Q: A tryptophan sits in one of the helices of this site, with leucines and charged side chains nearby. The target is the Ada DNA repair metal-binding domain-containing protein from bacteria, possibly just one domain of it, and the binder is a nanobody.

Target sequence: MPIRHIAYEDAEIRSKIRTAEICFAGNRKLKIYGKLSCRSGKRMLRQNRVFFASEKQALLCEYRPCGHCMRAEFVKWKNTEIQQM

Starting nanobody: QVQLVESGGGLVQPGGSLRLSCAASGFTFEDYKMNWYRQVPGQGLEWVTSIGLAGTLKYADSVKGRFTVSRDNPKSTVSLQMNSLKPEDTGVYYCMALSHIGGPTTHWGQGTQVTVSS

Predicted starting complex, target first:
């Protein structure tokens, strides 16, 4: 299960990042995931922020890659998610 | 060898019901979003419904309230219950598996015919 930011102290989150227990962040409302360094991701509300150990975990939770910090992955995702309107 | 096999199509009168099934093999079924598409005579390929890896359900407006998609991961099957069928639902129904894990991958079945006619 993804880690919710609001469930942990910032020091705990920093420790999990340091030990590679967390490698990606996501917005639970928009269902978008991205790199921890993403500037757009740093603007999201804490209540919406979740963390993932891997890209696979994020994809299994039905999150899509961020169109800013993961543009190549987003383009591939968009091109294969055709016509589901 | 990857395989998707649809079954359950047939001839039915308007207002009737059919249940389609799609049996999958040769890939890790639970890593795939499962989809139903249809080829309606005189029209292009039309998306019908999807069921996601986490169970998220989506339906085309034309089938909402009449069709129900489900999946059984242990049995590697996806099913489509079609109720209140209309002549415009006539077409070839395809099962399609999609995964983005490790890069985008799609697999298509060969289709099953659904005919709704008096």
């Amino acid at each position: 299960m993804p880690i919710r930011h609001i469930a942990y102290e910032d020091a705990e989150i920093r420790s999990k990042i340091r030990t590679a227990e967390i490698c990606f962040a996501g917005n639970r409302k928009l269902k978008i995931y991205g790199k921890l360094s993403c500037r757009s991701g740093k603007r999201m509300l804490r209540q919406n922020r979740v963390f993932f150990a891997s890209e696979k975990q994020a994809l299994l939770c039905e999150y899509r890659p961020c169109g800013h910090c993961m543009r190549a992955e987003f383009v591939k995702w968009k091109n294969t998610e055709i016509q589901q309107m | 060898q990857v395989q998707l096999v649809e079954s359950g199509g047939g001839l039915v009168q308007p207002g009737g019901s059919l249940r389609l099934s799609c049996a999958a093999s040769g890939f890790t079924f639970e890593d795939y979003k499962m989809n139903w598409y249809r080829q309606v005579p005189g029209q292009g390929l039309e998306w019908v419904t999807s069921i996601g890896l986490a169970g998220t359900l989506k339906y085309a407006d034309s089938v909402k309230g009449r069709f129900t998609v489900s999946r059984d991961n242990p049995k590697s099957t996806v099913s489509l219950q079609m109720n209140s069928l209309k002549p415009e639902d006539t077409g070839v129904y395809y099962c399609m598996a999609l995964s983005h894990i490790g890069g985008p991958t799609t697999h298509w079945g060969q289709g099953t015919q659904v005919t709704v006619s008096s």

How do the two meet?

A: All structures and binding effects here are predictions, with no binder ever made or tested. Numbering runs sequentially along each chain, without an antibody scheme. The tryptophan is the target's W77, and the nanobody's CDR3 loop lies against it and the helical residues K56, L59, L60, T80 and E81. CDR2 reaches the target's E62, in a loop, while CDR1, CDR2 and the framework share the tail around Q84 and M85. Each round compares one swap with the current lead, initially the starting nanobody.

Q: What happens with T to N at position 56, in CDR2?

A: It is predicted to weaken binding. The binder's T56 hydrogen bonds to the target's E62 through both backbone and side chain. Asparagine can also donate hydrogen bonds, but perhaps its longer reach suits this spot less well. The variant has no reliable placement on the target, so that is an inference.

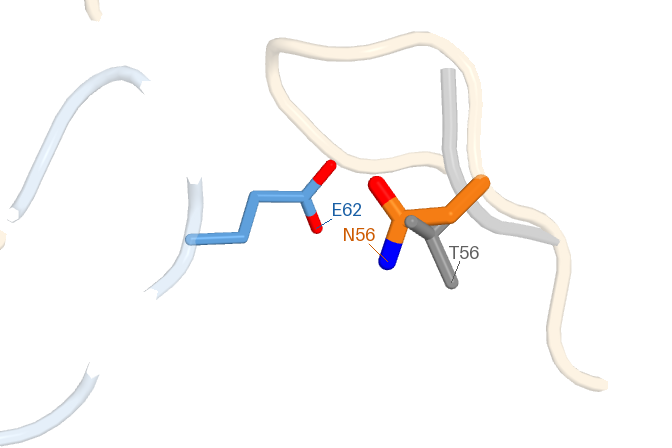
T to N at position 56, laid onto the earlier pose near target E62, with the old side chain gray, the new one orange and target residues blue. The close-ups each come from a single predicted structure, whose polar contacts are dashed; the description keeps to bonds found in a majority of the models.

Q: And K to A at position 33, in CDR1?

A: That variant is expected to be a weaker binder. The binder's K33 forms a salt bridge with the target's E81 and a hydrogen bond to Q84. Alanine's methyl group can supply neither, a likely reason, though the new pose is uncertain.

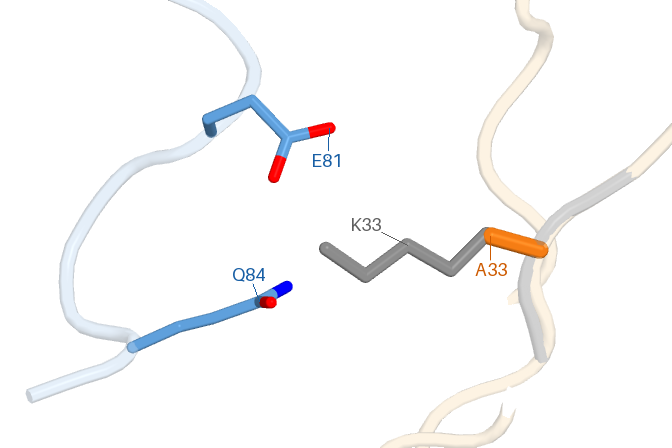
K to A at position 33, laid onto the earlier pose, with target E81 and Q84.

Q: How about N to H at position 35, also in CDR1?

A: The swap is computed to be unfavorable. The binder's N35 hydrogen bonds to the target's Q84, amide to amide. Histidine is polar too, but its bulkier ring may not match that geometry. No dependable pose emerges to check this against.

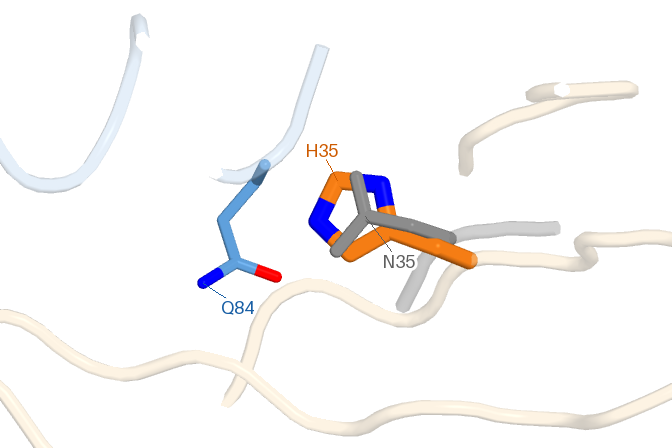
N to H at position 35, beside target Q84.

Q: What about N to T at position 35?

A: This too is predicted to bind more weakly, and its placement is unresolved. Threonine's hydroxyl may fall short of the target's Q84. With both a larger and a shorter polar residue faring worse, asparagine's particular shape seems to matter.

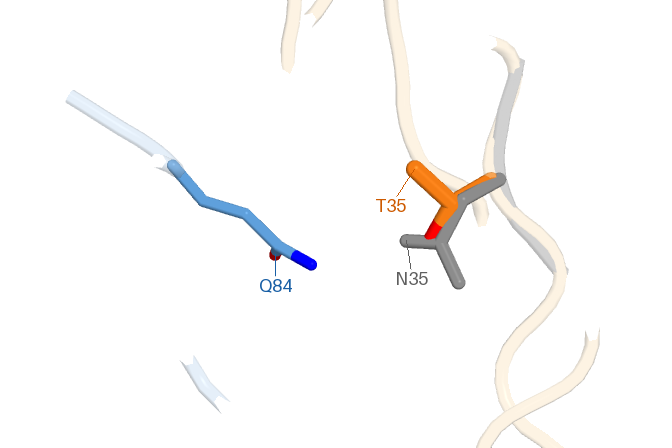
N to T at position 35, laid onto the earlier pose, with target Q84.

Q: What does K to H at position 33 do?

A: It is predicted to weaken binding, again leaving the pose in doubt. Histidine is shorter than lysine and mostly uncharged at neutral pH, so it is probably a poor partner for the target's E81.

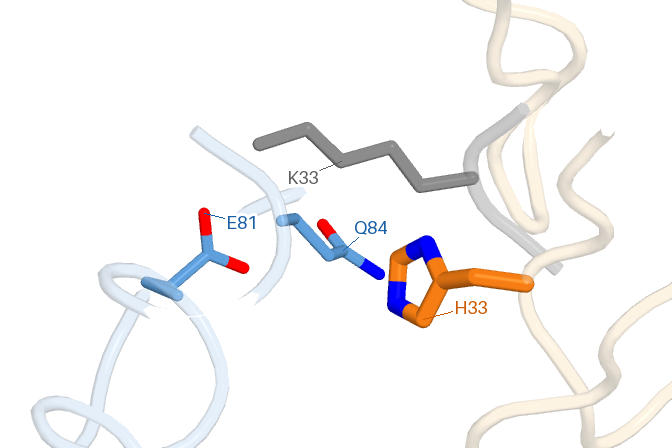
K to H at position 33, with target E81 and Q84.

Q: How does P to V at position 104, in CDR3, fare?

A: It is expected to be a stronger binder, and it becomes the current lead. Proline and valine both rest against the target's T80, and the binder's H100 stops packing against E81, so the contacts don't explain the gain. Removing proline's backbone constraint may let the loop settle differently.

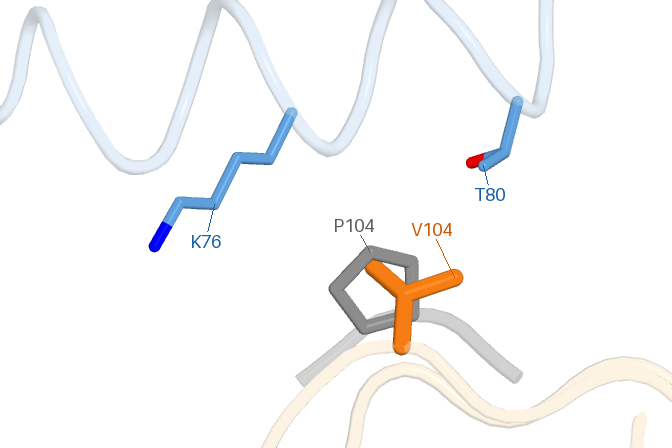
P to V at position 104, with target K76 and T80.

Q: What comes of K to Y at position 33?

A: The variant is predicted to bind much more weakly, and it cannot be placed with confidence. Tyrosine brings a broad, neutral ring where lysine reaches the target's E81 and Q84. Alanine, histidine and tyrosine all lack lysine's flexible, positively charged arm, which suggests that this is what the position needs.

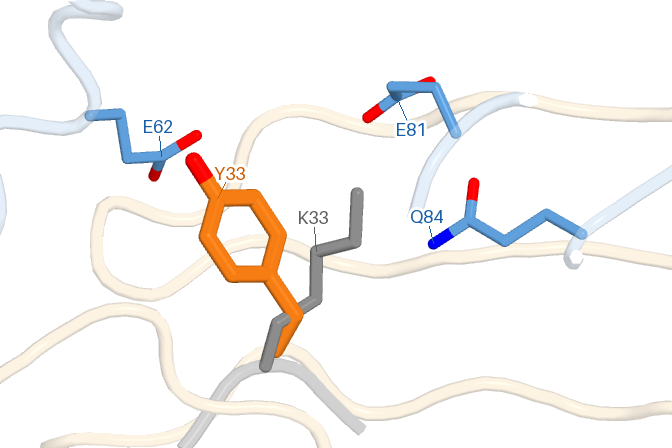
K to Y at position 33, with target E62, E81 and Q84.

Q: And I to V at position 101, in CDR3?

A: That is computed to be strongly unfavorable. The binder's I101 nestles against the target's K56, L59 and L60, a greasy patch to which lysine can lend its hydrocarbon stem. Valine is only one carbon smaller but may leave the patch underfilled. Its own contacts are unknown because the pose is unreliable.

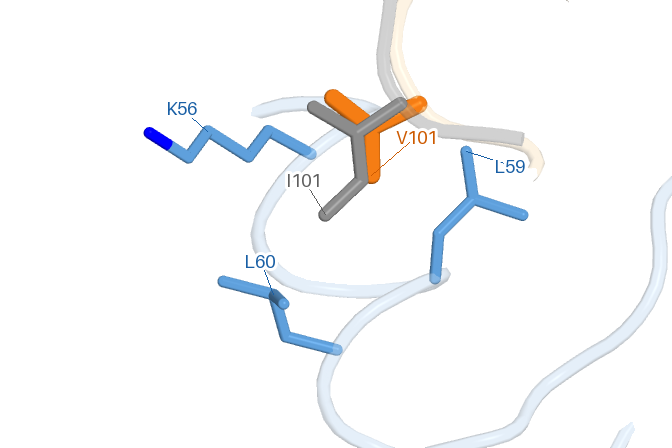
I to V at position 101, with target K56, L59 and L60.

Q: What about D to S at position 31, in CDR1?

A: A weaker binder is expected. The binder's D31 only grazes the target's K56 and L60, and the serine variant has no settled pose, so the contacts say little about why.

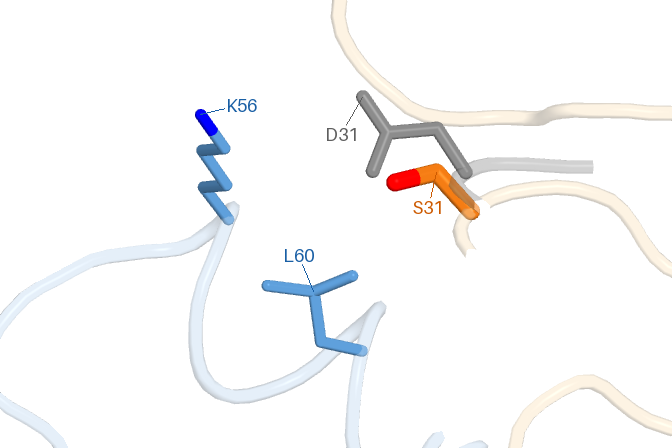
D to S at position 31, with target K56 and L60.

Q: What is the effect of G to Q at position 52, in CDR2?

A: It is predicted to weaken binding greatly. The binder's G52 just brushes the target's E62. Glutamine could crowd that spot or disturb a backbone shape that glycine allows, though without a trustworthy pose both ideas are tentative.

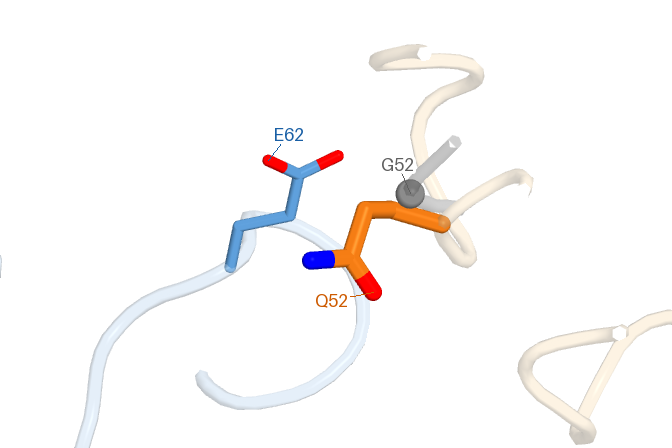
G to Q at position 52, near target E62.

Q: How about H to R at position 100, in CDR3?

A: The swap is computed to be unfavorable. In the current lead, the binder's H100 packs against the target's L59 and W77 and hydrogen bonds to T80 and E81. Arginine might seem a natural partner for E81, but it gives no clear pose. The spot may prefer an aromatic ring to a long, charged chain.

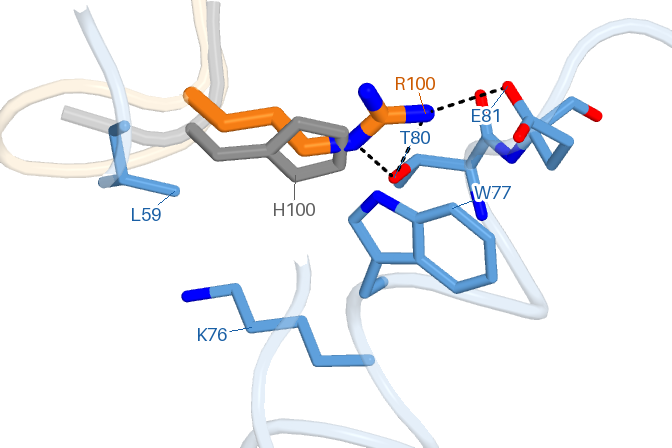
H to R at position 100, with target L59, K76, W77, T80 and E81.

Q: And H to Y at position 100?

A: This variant is predicted to bind much more tightly and takes over as the current lead. Tyrosine gives up histidine's hydrogen bonds but keeps the target's L59 and W77, and also packs against P65, E73 and K76. The larger ring plausibly covers this surface better.

The pose also shifts. The binder's K58 takes over the salt bridge to the target's E81 from K33, and the binder's L98 meets K76. In CDR2, A54 replaces L53 against the target's L60 and loses its backbone hydrogen bond to E62. The gain may reflect this whole rearrangement.

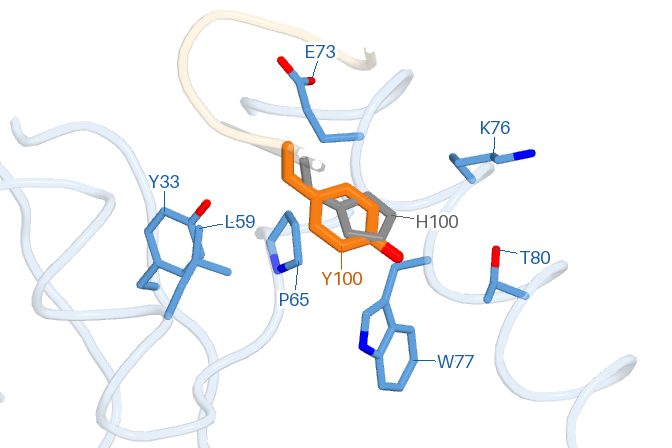
H to Y at position 100, with the old binder laid onto the new pose and target Y33, L59, P65, E73, K76, W77 and T80 drawn.

Q: What does T to K at position 106, in CDR3, do?

A: It is predicted to bind more weakly. Threonine lies at the fringe of the target's K76, whereas lysine hydrogen bonds to Q83. The binder's K33 regains E81, its D31 meets L60 and its W47 meets M85. However, packing is lost between its A54, L98 and Y100 and the target's L60, K76 and E73, respectively. With such a mixed exchange, the cause is unclear.

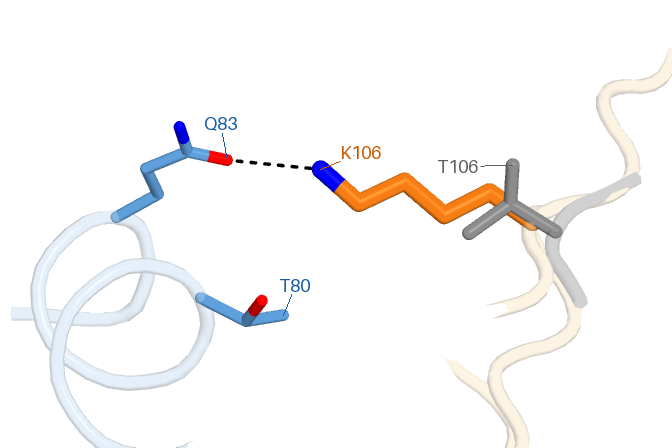
T to K at position 106, with the old binder laid onto the new pose and target T80 and Q83 drawn.

Q: What happens with L to P at position 53, in CDR2?

A: It is predicted to strengthen binding, making this the current lead. Leucine only skims the target's L59 and L60, while proline packs against L60 and E62, perhaps by holding the loop in a suitable bend.

The pose moves again. The binder's K33 recovers its salt bridge to E81, its D31 packs against L60, and its A54 moves from L60 to C61. Its L98 leaves the target's K76 and its Y100 leaves E73. Much of this also occurs with lysine at position 106, so proline's own fit is the likelier explanation.

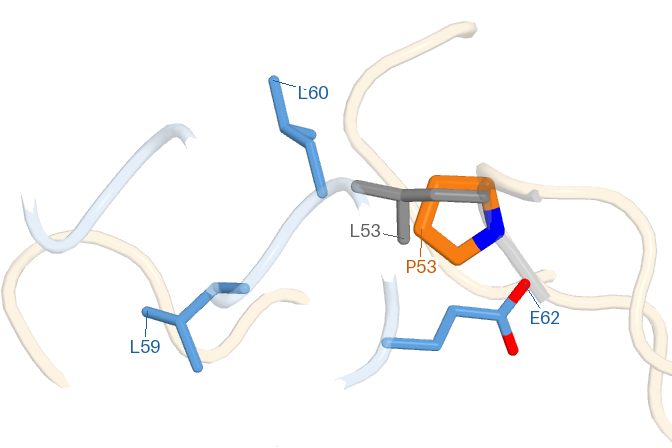
L to P at position 53, with the old binder laid onto the new pose and target L59, L60 and E62 drawn.

Q: How does Y to V at position 100 fare?

A: It is expected to be a far weaker binder. The binder's Y100 now packs against the target's L59, W77, T80 and E81, and hydrogen bonds to E81. Valine keeps only L59, and the binder's framework Y37 loses its hydrogen bond to the target's Q84. Taken with histidine and arginine, this points to a need for a broad aromatic ring.

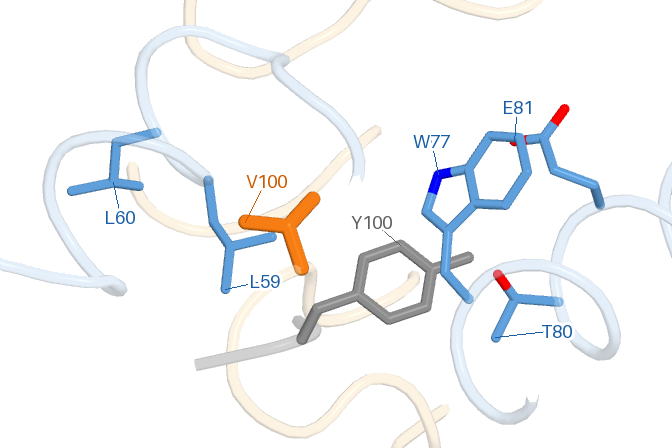
Y to V at position 100, with target L59, L60, W77, T80 and E81.

Q: And D to N at position 31?

A: Predicted binding is about the same, so the current lead stays. The binder's D31 now forms a salt bridge with the target's K56 and packs against L60, and asparagine keeps only the packing. Given serine's result, size may matter more than charge, although the two swaps are made on different leads.

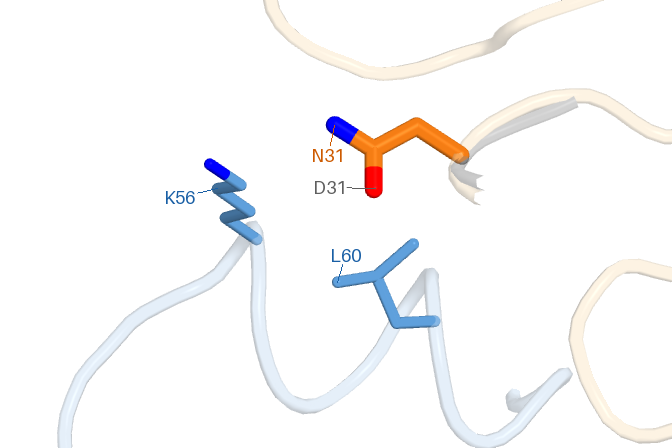
D to N at position 31, with target K56 and L60.

Q: Which design comes out best overall?

A: The one carrying P to V at position 104, H to Y at position 100 and L to P at position 53. It is predicted to bind much more tightly than the starting nanobody, with a confidently modelled interface.

Final nanobody: QVQLVESGGGLVQPGGSLRLSCAASGFTFEDYKMNWYRQVPGQGLEWVTSIGPAGTLKYADSVKGRFTVSRDNPKSTVSLQMNSLKPEDTGVYYCMALSYIGGVTTHWGQGTQVTVSS

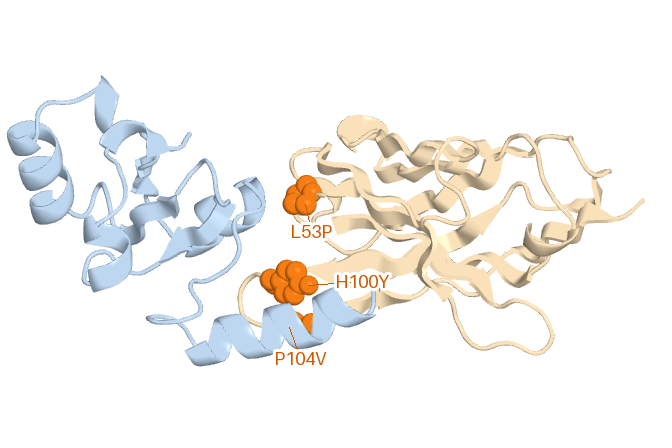
The whole final complex, with the target pale blue, the binder pale orange and the side chains that differ from the start as orange spheres.

Q: What does this target want from a binder?

A: The predictions favor filling its helical face with a large aromatic ring, the binder's Y100, against L59, W77, T80 and E81, and with a full-sized isoleucine, I101, against K56, L59 and L60. The binder's L98 adds packing on T80, and valine is preferred to proline at position 104.

On the polar side, they favor the binder's K33 for the target's E81 and Q84, and N35 for Q84, supported by Y37, W47 and S50. For the target's E62, they favor a compact CDR2 with G52, P53 and T56, offering backbone hydrogen bonds from positions 54 to 56. Position 31 accepts aspartate or asparagine.

They argue against valine at binder positions 100 and 101, arginine at 100, glutamine at 52, serine at 31 and lysine at 106, and against replacing K33, N35 or T56, even with another polar side chain.